Scientist: An asparagine on a loop of our target, a chemotaxis signal transduction protein from Bacillota, faces the turn between two helices of a 64-residue minibinder.

The target sequence is: MKENNQLVVFGLNNQHYGLQIENVSEIIRIMEITRVPNTQYYCKGIINLRGAIVPVISLSLRLGLEENKLGRDSRIIVTETIKGKLGLIVDSVYSVTRYSNDEVEKSETMNGEDRFIKGILKEENDMILLLNLKEVMED

The starting binder is: EPSKPLSEMTDKELQEYYEENVQQAVDFVKRFGAGGDLEATKAFIRREVAKQLLDWIAYELANQ

Predicted starting complex, target first:
Amino acid sequence: MKENNQLVVFGLNNQHYGLQIENVSEIIRIMEITRVPNTQYYCKGIINLRGAIVPVISLSLRLGLEENKLGRDSRIIVTETIKGKLGLIVDSVYSVTRYSNDEVEKSETMNGEDRFIKGILKEENDMILLLNLKEVMED
Amino acid sequence: EPSKPLSEMTDKELQEYYEENVQQAVDFVKRFGAGGDLEATKAFIRREVAKQLLDWIAYELANQ
């Protein structure tokens, strides 16, 4: 089977990021988030997604970036992996784009600062940082 | 994500669904916890999941 080489392209702090589409369950508008105590600062809480409880984090804070105020363009990207569903708050969602694996420059492994980025896709007028969702979901 | 509306589940089906959602939220806290009182956090999760599922059932019944 051919894997699907599509990215959901989203924004954090004026930087474009990509998340492989097979890991995206849906993209929703910001909704009420119920805070859960005793969680890391980037953990915003849980949401009730049509009768399913989904935890949600600030992706900017998870990546060690400054968190922007939520705006009209803010979204929750609901992800699905072997470890379950996780909602990621992002500043905006732009598009779905195709890419080929040979267009991706693999990020060099550096100490913990680069654990969340697994590659870079350079397009004519854009640089898209490919999110390492596995690391985002890990401690 | 539920296989059918929550308002159509039997008591046993709903209890199982509740425990699944509690476990998902508990796993989230275990993964991303800040080292506080885990038992109090689990108790909060159990109450909050129950509340949110009952709210969704009420929504389903109002929109039949």

How do they meet?

Colleague: That asparagine, N38, hydrogen-bonds to binder A34 and T41. Nearby, binder F28 and F32 cover a largely nonpolar patch, while both helices rest against target I53. None of these binders has been made or assayed, so all structures and binding effects are predictions.

Scientist: What do the binder mutations Y17→H and G33→P do? Y17 lies against target G51 and bonds to its backbone, and G33's backbone bonds to target Q40.

Colleague: This variant comes out ahead in the prediction and becomes the running best. Both hydrogen bonds survive, H17 gives up the packing, and binder F32 and A34 gain contact with target Q40 and N38. Proline may steady the turn, though either mutation could be responsible.

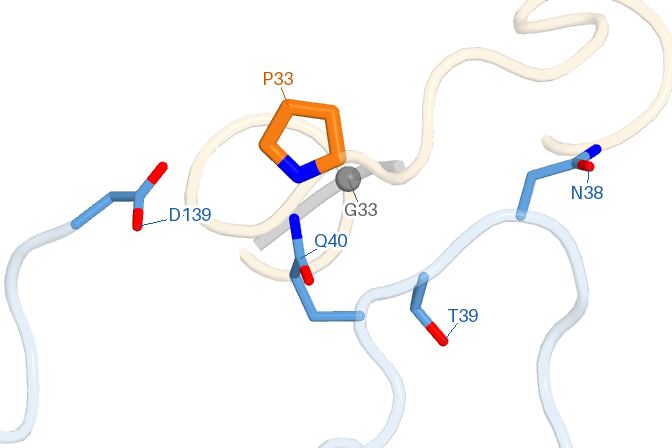
G33→P near target N38, T39 and Q40, with the old residue gray, the new one orange and the target blue. Dashes in these pictures mark polar contacts in a single prediction; a bond that most other predictions lack is treated as absent in the text.

Scientist: And Q24→W with G36→K? Q24 now grazes target K83 and G84, and G36 grazes N38.

Colleague: The modelled interaction gets weaker. W24 spreads over target P55, K83 to K85 and M137, but K36 finds no lasting partner and binder A34 loses its hold on N38. Disturbing the turn may cost more than the tryptophan adds.

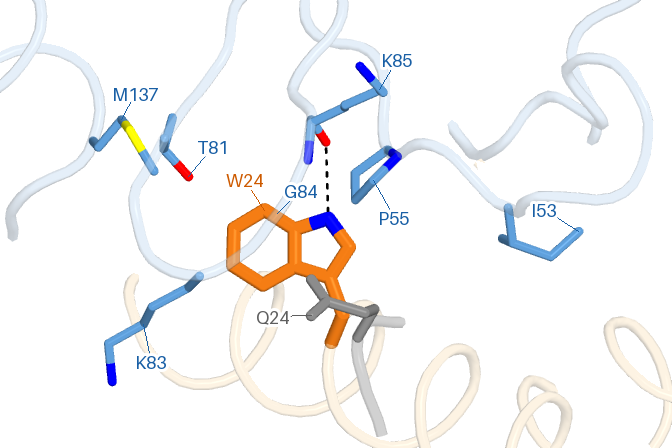
Q24→W beside target P55, K83, G84, K85 and M137.

Scientist: What about Q24→F with F32→V? F32 touches target Q40, Y42, C43 and M137, and shares a backbone hydrogen bond with Q40.

Colleague: That falls far behind in the prediction. F24 covers the same residues as the tryptophan, but V32 reaches only target N38, and the turn loses backbone bonds to Q40 and N38. Valine is probably too small to replace the ring, although the pair doesn't isolate it.

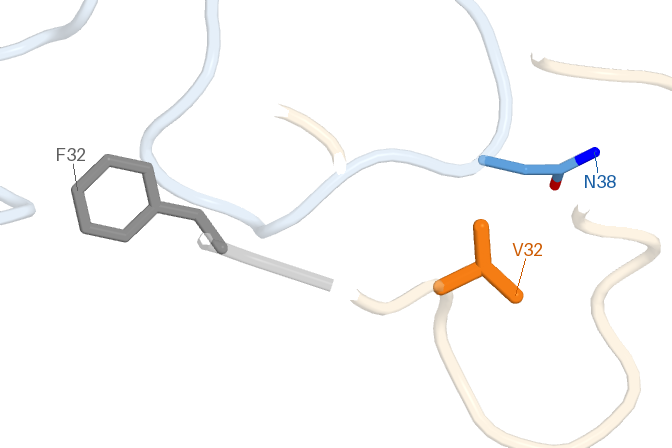
F32→V by target N38, with the old binder overlaid on the new pose.

Scientist: Take R31→K with A34→S. R31 leans on target M137, while A34 sits against N38 and T39, pairing backbones with N38.

Colleague: They are predicted to destabilize the complex greatly. K31 bonds to the M137 backbone. S34 still bonds to N38 but loses the backbone pairing and packing there. The turn's exact fit may matter, yet these modest changes hardly explain so large a drop.

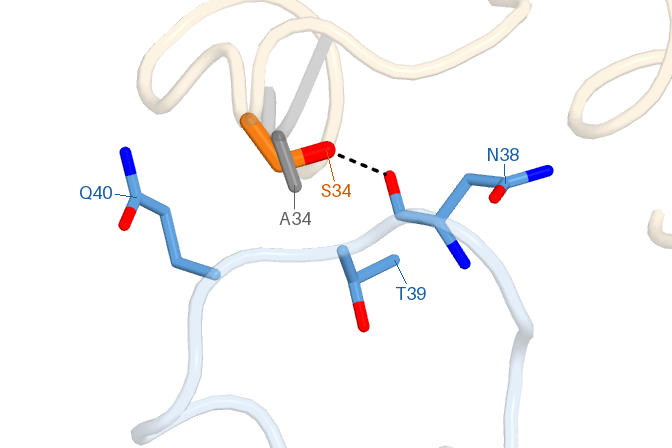
A34→S next to target N38, T39 and Q40.

Scientist: In the second helix, how do I45→L and Q52→R fare? I45 touches target V36, and Q52 bonds to T34 and N48 while resting on I53.

Colleague: They come out behind in the prediction. Both new residues keep the same partners, while binder F44 loses target V36. A subtly poorer fit is possible, but the contacts offer no clear cause.

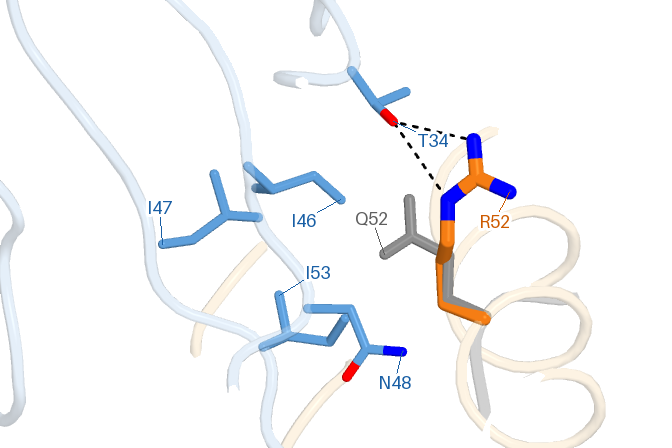
Q52→R among target T34, N48 and I53.

Scientist: And A25→M alone? The alanine only brushes target I46.

Colleague: It is predicted to be harmless, with no real gain, so it isn't kept. M25 reaches target I46, I53 and P55, but binder V29 loses T39 and binder F32 loses Q40. The gains and losses plausibly cancel.

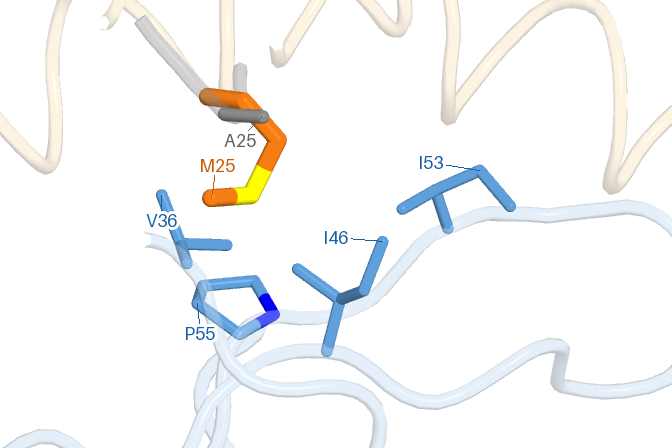
A25→M facing target I46, I53 and P55.

Scientist: What happens with E1→Y and D37→I? E1 forms a salt bridge with target R50, and D37's backbone bonds to target N38.

Colleague: The modelled interaction gets much weaker. Y1 moves to target E26, L49, A52 and K85, I37 has no stable contact, and binder F32 and A34 lose their backbone pairings. The missing salt bridge, a distorted turn, or both could be responsible.

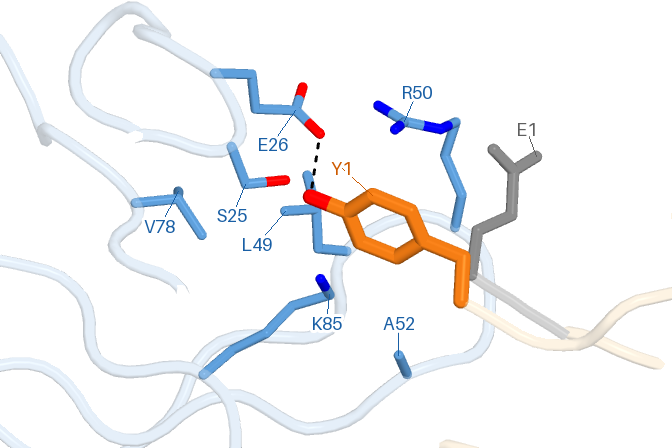
E1→Y near target E26, L49, R50, A52 and K85.

Scientist: Does V29→I change anything? The valine sits against target T39.

Colleague: The prediction is about level, and the running best stands. I29 still touches T39, while binder F32 trades target Q40 and C43 for E138. The extra carbon seems to fit without adding anything useful.

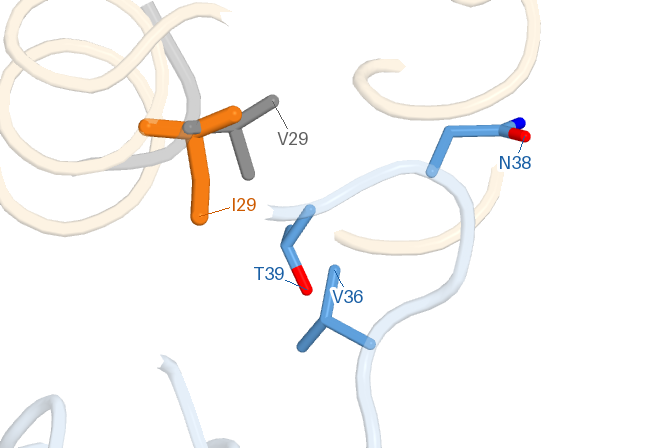
V29→I beside target V36, N38 and T39.

Scientist: Consider N21→I with T41→Q. N21 touches target I53 and bonds to its backbone, and T41 bonds to target N38.

Colleague: The pair is predicted to be very harmful. No reliable bound arrangement emerges, so the new contacts are unknown. Isoleucine cannot make asparagine's side-chain hydrogen bond, and glutamine may be too long for threonine's role, but that is inference from chemistry.

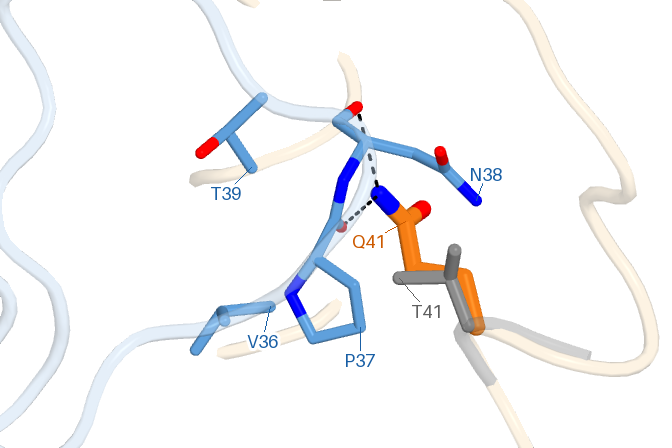
T41→Q with target V36, P37, N38 and T39.

Scientist: What of F28→S by itself? The ring contacts target C43, P55, I57 and L86.

Colleague: It comes out far behind in the prediction. The binder shifts, S28 merely skims target R35 and V36, and binder F32 loses M137. A small polar side chain cannot cover that hydrophobic patch, which suggests the ring anchors the binder.

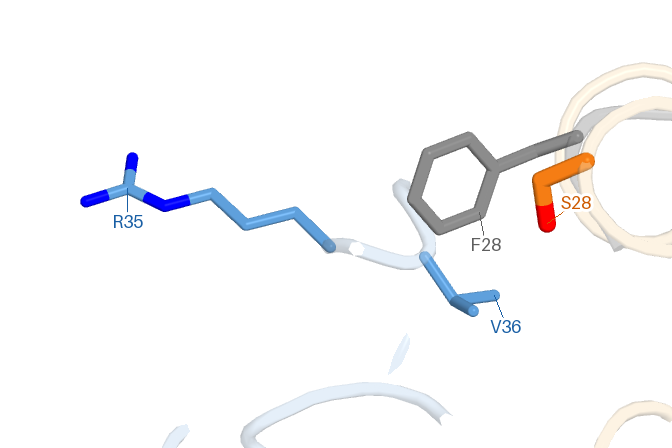
F28→S near target R35 and V36, with the old binder overlaid on the new pose.

Scientist: And G36→L alone, where the glycine lightly touches target N38?

Colleague: That is predicted to destabilize the complex strongly. L36 lies against N38, while binder F32 loses its packing with Q40. Glycine allows backbone angles that other residues find costly, so the turn may need that freedom more than an added contact.

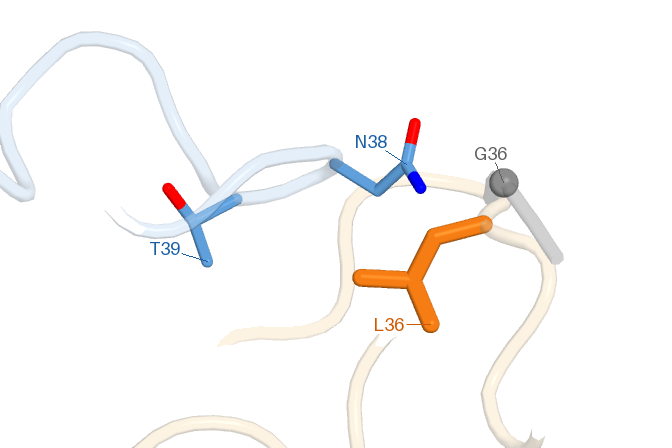
G36→L beside target N38 and T39.

Scientist: How about E1→K with N21→L? E1 has its salt bridge to target R50, and N21 its bond to the I53 backbone.

Colleague: The modelled interaction is far weaker. K1 puts a positive charge near positive R50, and L21 touches target A52 and I53 without the hydrogen bond. Repulsion and an unsatisfied backbone group are both plausible costs, and they can't be separated here.

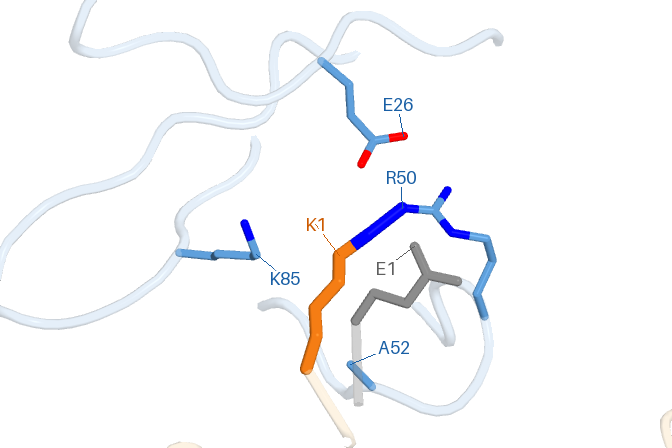
E1→K near target E26, R50, A52 and K85.

Scientist: Then E1→P with L38→M? E1 pairs with target R50 as before, and binder L38 has no consistent partner.

Colleague: Together they are predicted to be helpful, and both join the running best. P1 rests on R50 without a salt bridge, M38 brushes target N38, and binder V29 and A34 add contacts to that asparagine. Binder F28 also gains target G45. The salt bridge appears dispensable, and the turn may sit better, though neither mutation can take the credit alone.

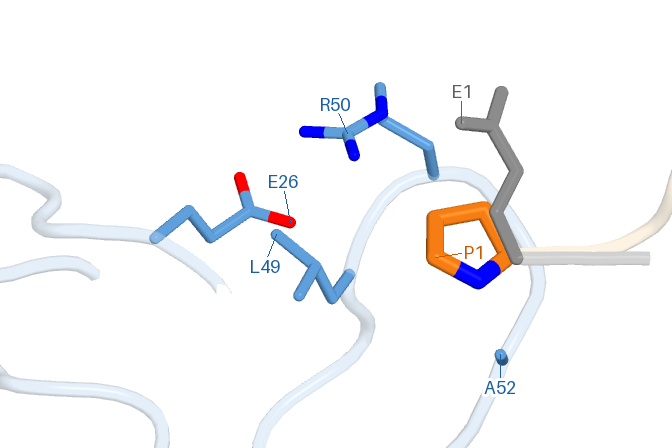
E1→P by target E26, L49, R50 and A52.

Scientist: From there, what does P1→I do, with the proline resting on target R50?

Colleague: The modelled interaction is essentially unchanged, so proline stays. I1 touches target L49 instead, apparently exchanging one small contact for another of similar worth.

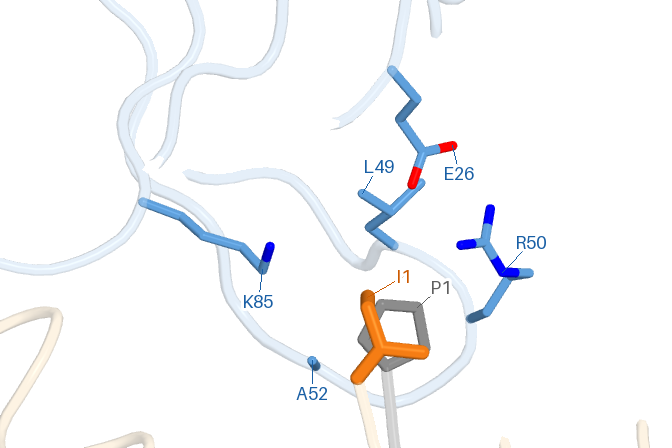
P1→I close to target L49 and R50.

Scientist: And Q24→I? In the running best, Q24 makes only glancing contact with target P55, G84 and K85.

Colleague: It is predicted to stabilize the complex and is carried forward. I24 settles against P55, where a compact hydrophobic side chain probably suits the nonpolar ring. Tryptophan and phenylalanine reach P55 too, but their companion mutations may mask any benefit.

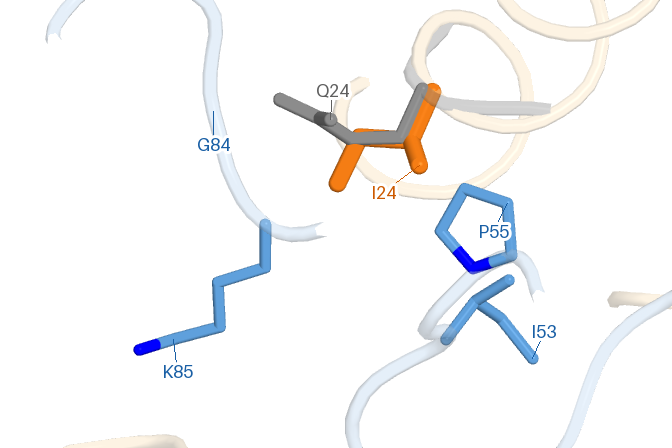
Q24→I facing target I53, P55, G84 and K85.

Scientist: What about P2→W with R31→F? P2 touches target G51, and R31 lies along M137.

Colleague: This variant comes out behind in the prediction. W2 has no settled contact, F31 moves to target K83, and binder F32 loses D139. The larger rings seem to give up existing contacts without adequate replacements.

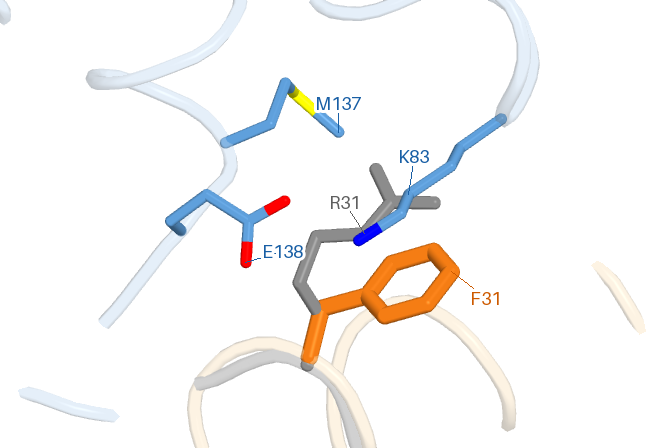
R31→F among target K83, M137 and E138.

Scientist: How do L6→F and A34→M compare? L6 grazes target G51, while A34 touches N38 and T39 and makes two backbone hydrogen bonds to N38.

Colleague: They are predicted to be harmful. F6 presses against G51 and M34 extends to target Q40, but one bond to N38 disappears. As with serine, replacing this alanine may upset the turn, though both cases include a second mutation.

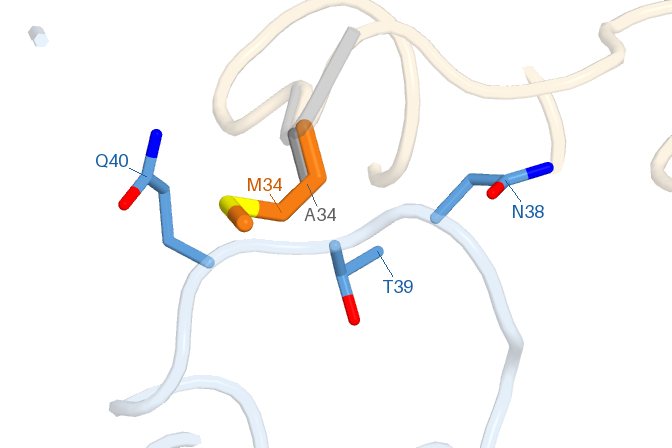
A34→M alongside target N38, T39 and Q40.

Scientist: And G36→K with E48→Q? G36's backbone now bonds to target N38, and E48 rests on target T34.

Colleague: The modelled interaction weakens. K36 keeps the bond and adds packing with N38, and Q48 still touches T34, so the contacts don't explain it. Losing glycine's flexibility would fit the other variants at position 36, but removing E48's charge could also matter.

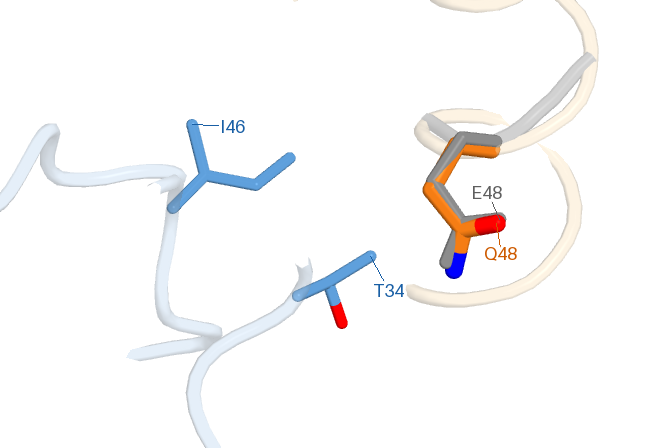
E48→Q near target T34 and I46.

Scientist: Which design is best overall?

Colleague: The one carrying E1→P, Y17→H, Q24→I, G33→P and L38→M. It comes out far ahead of the start in the prediction, with a confidently modelled interface.

Its sequence is: PPSKPLSEMTDKELQEHYEENVQIAVDFVKRFPAGGDMEATKAFIRREVAKQLLDWIAYELANQ

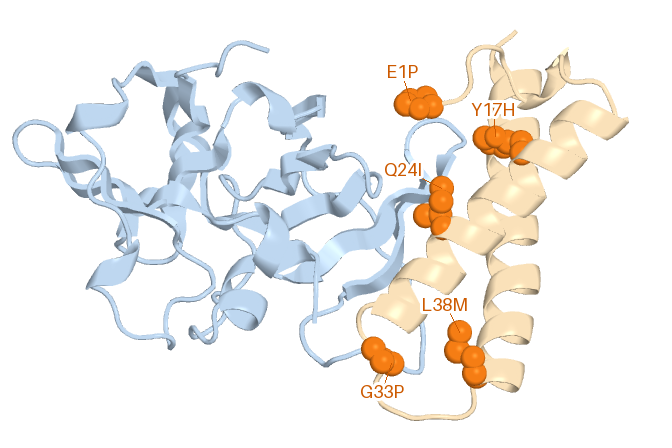
The whole final complex, with the target pale blue, the binder pale orange and side chains that differ from the start as orange spheres.

Scientist: So what does this target want from a binder?

Colleague: The predictions favor a hydrophobic center, with binder F28 over target C43, G45, P55 and I57, binder F32 against Y42, C43 and M137, and a compact nonpolar residue such as I24 on P55. Single mutations support the choices at 24 and 28.

They also favor a turn whose backbone hydrogen-bonds to target N38 and Q40, built from binder P33, a small A34 and glycines at 35 and 36. Polar side chains supply further bonds, from binder N21 to the I53 backbone, T41 to N38 and Q52 to T34. Along the binder's second helix, F44, I45, V49 and W56 provide nonpolar packing, while H17 bonds to the backbone of target G51. At binder position 1, proline and isoleucine do about equally well.

The predictions argue against shrinking the central aromatics, replacing G36, making position 21 nonpolar or placing a positive charge beside target R50, although several of those warnings rest on paired mutations. Extra bulk tends to bring no predicted gain when the turn loses its grip on the target loop.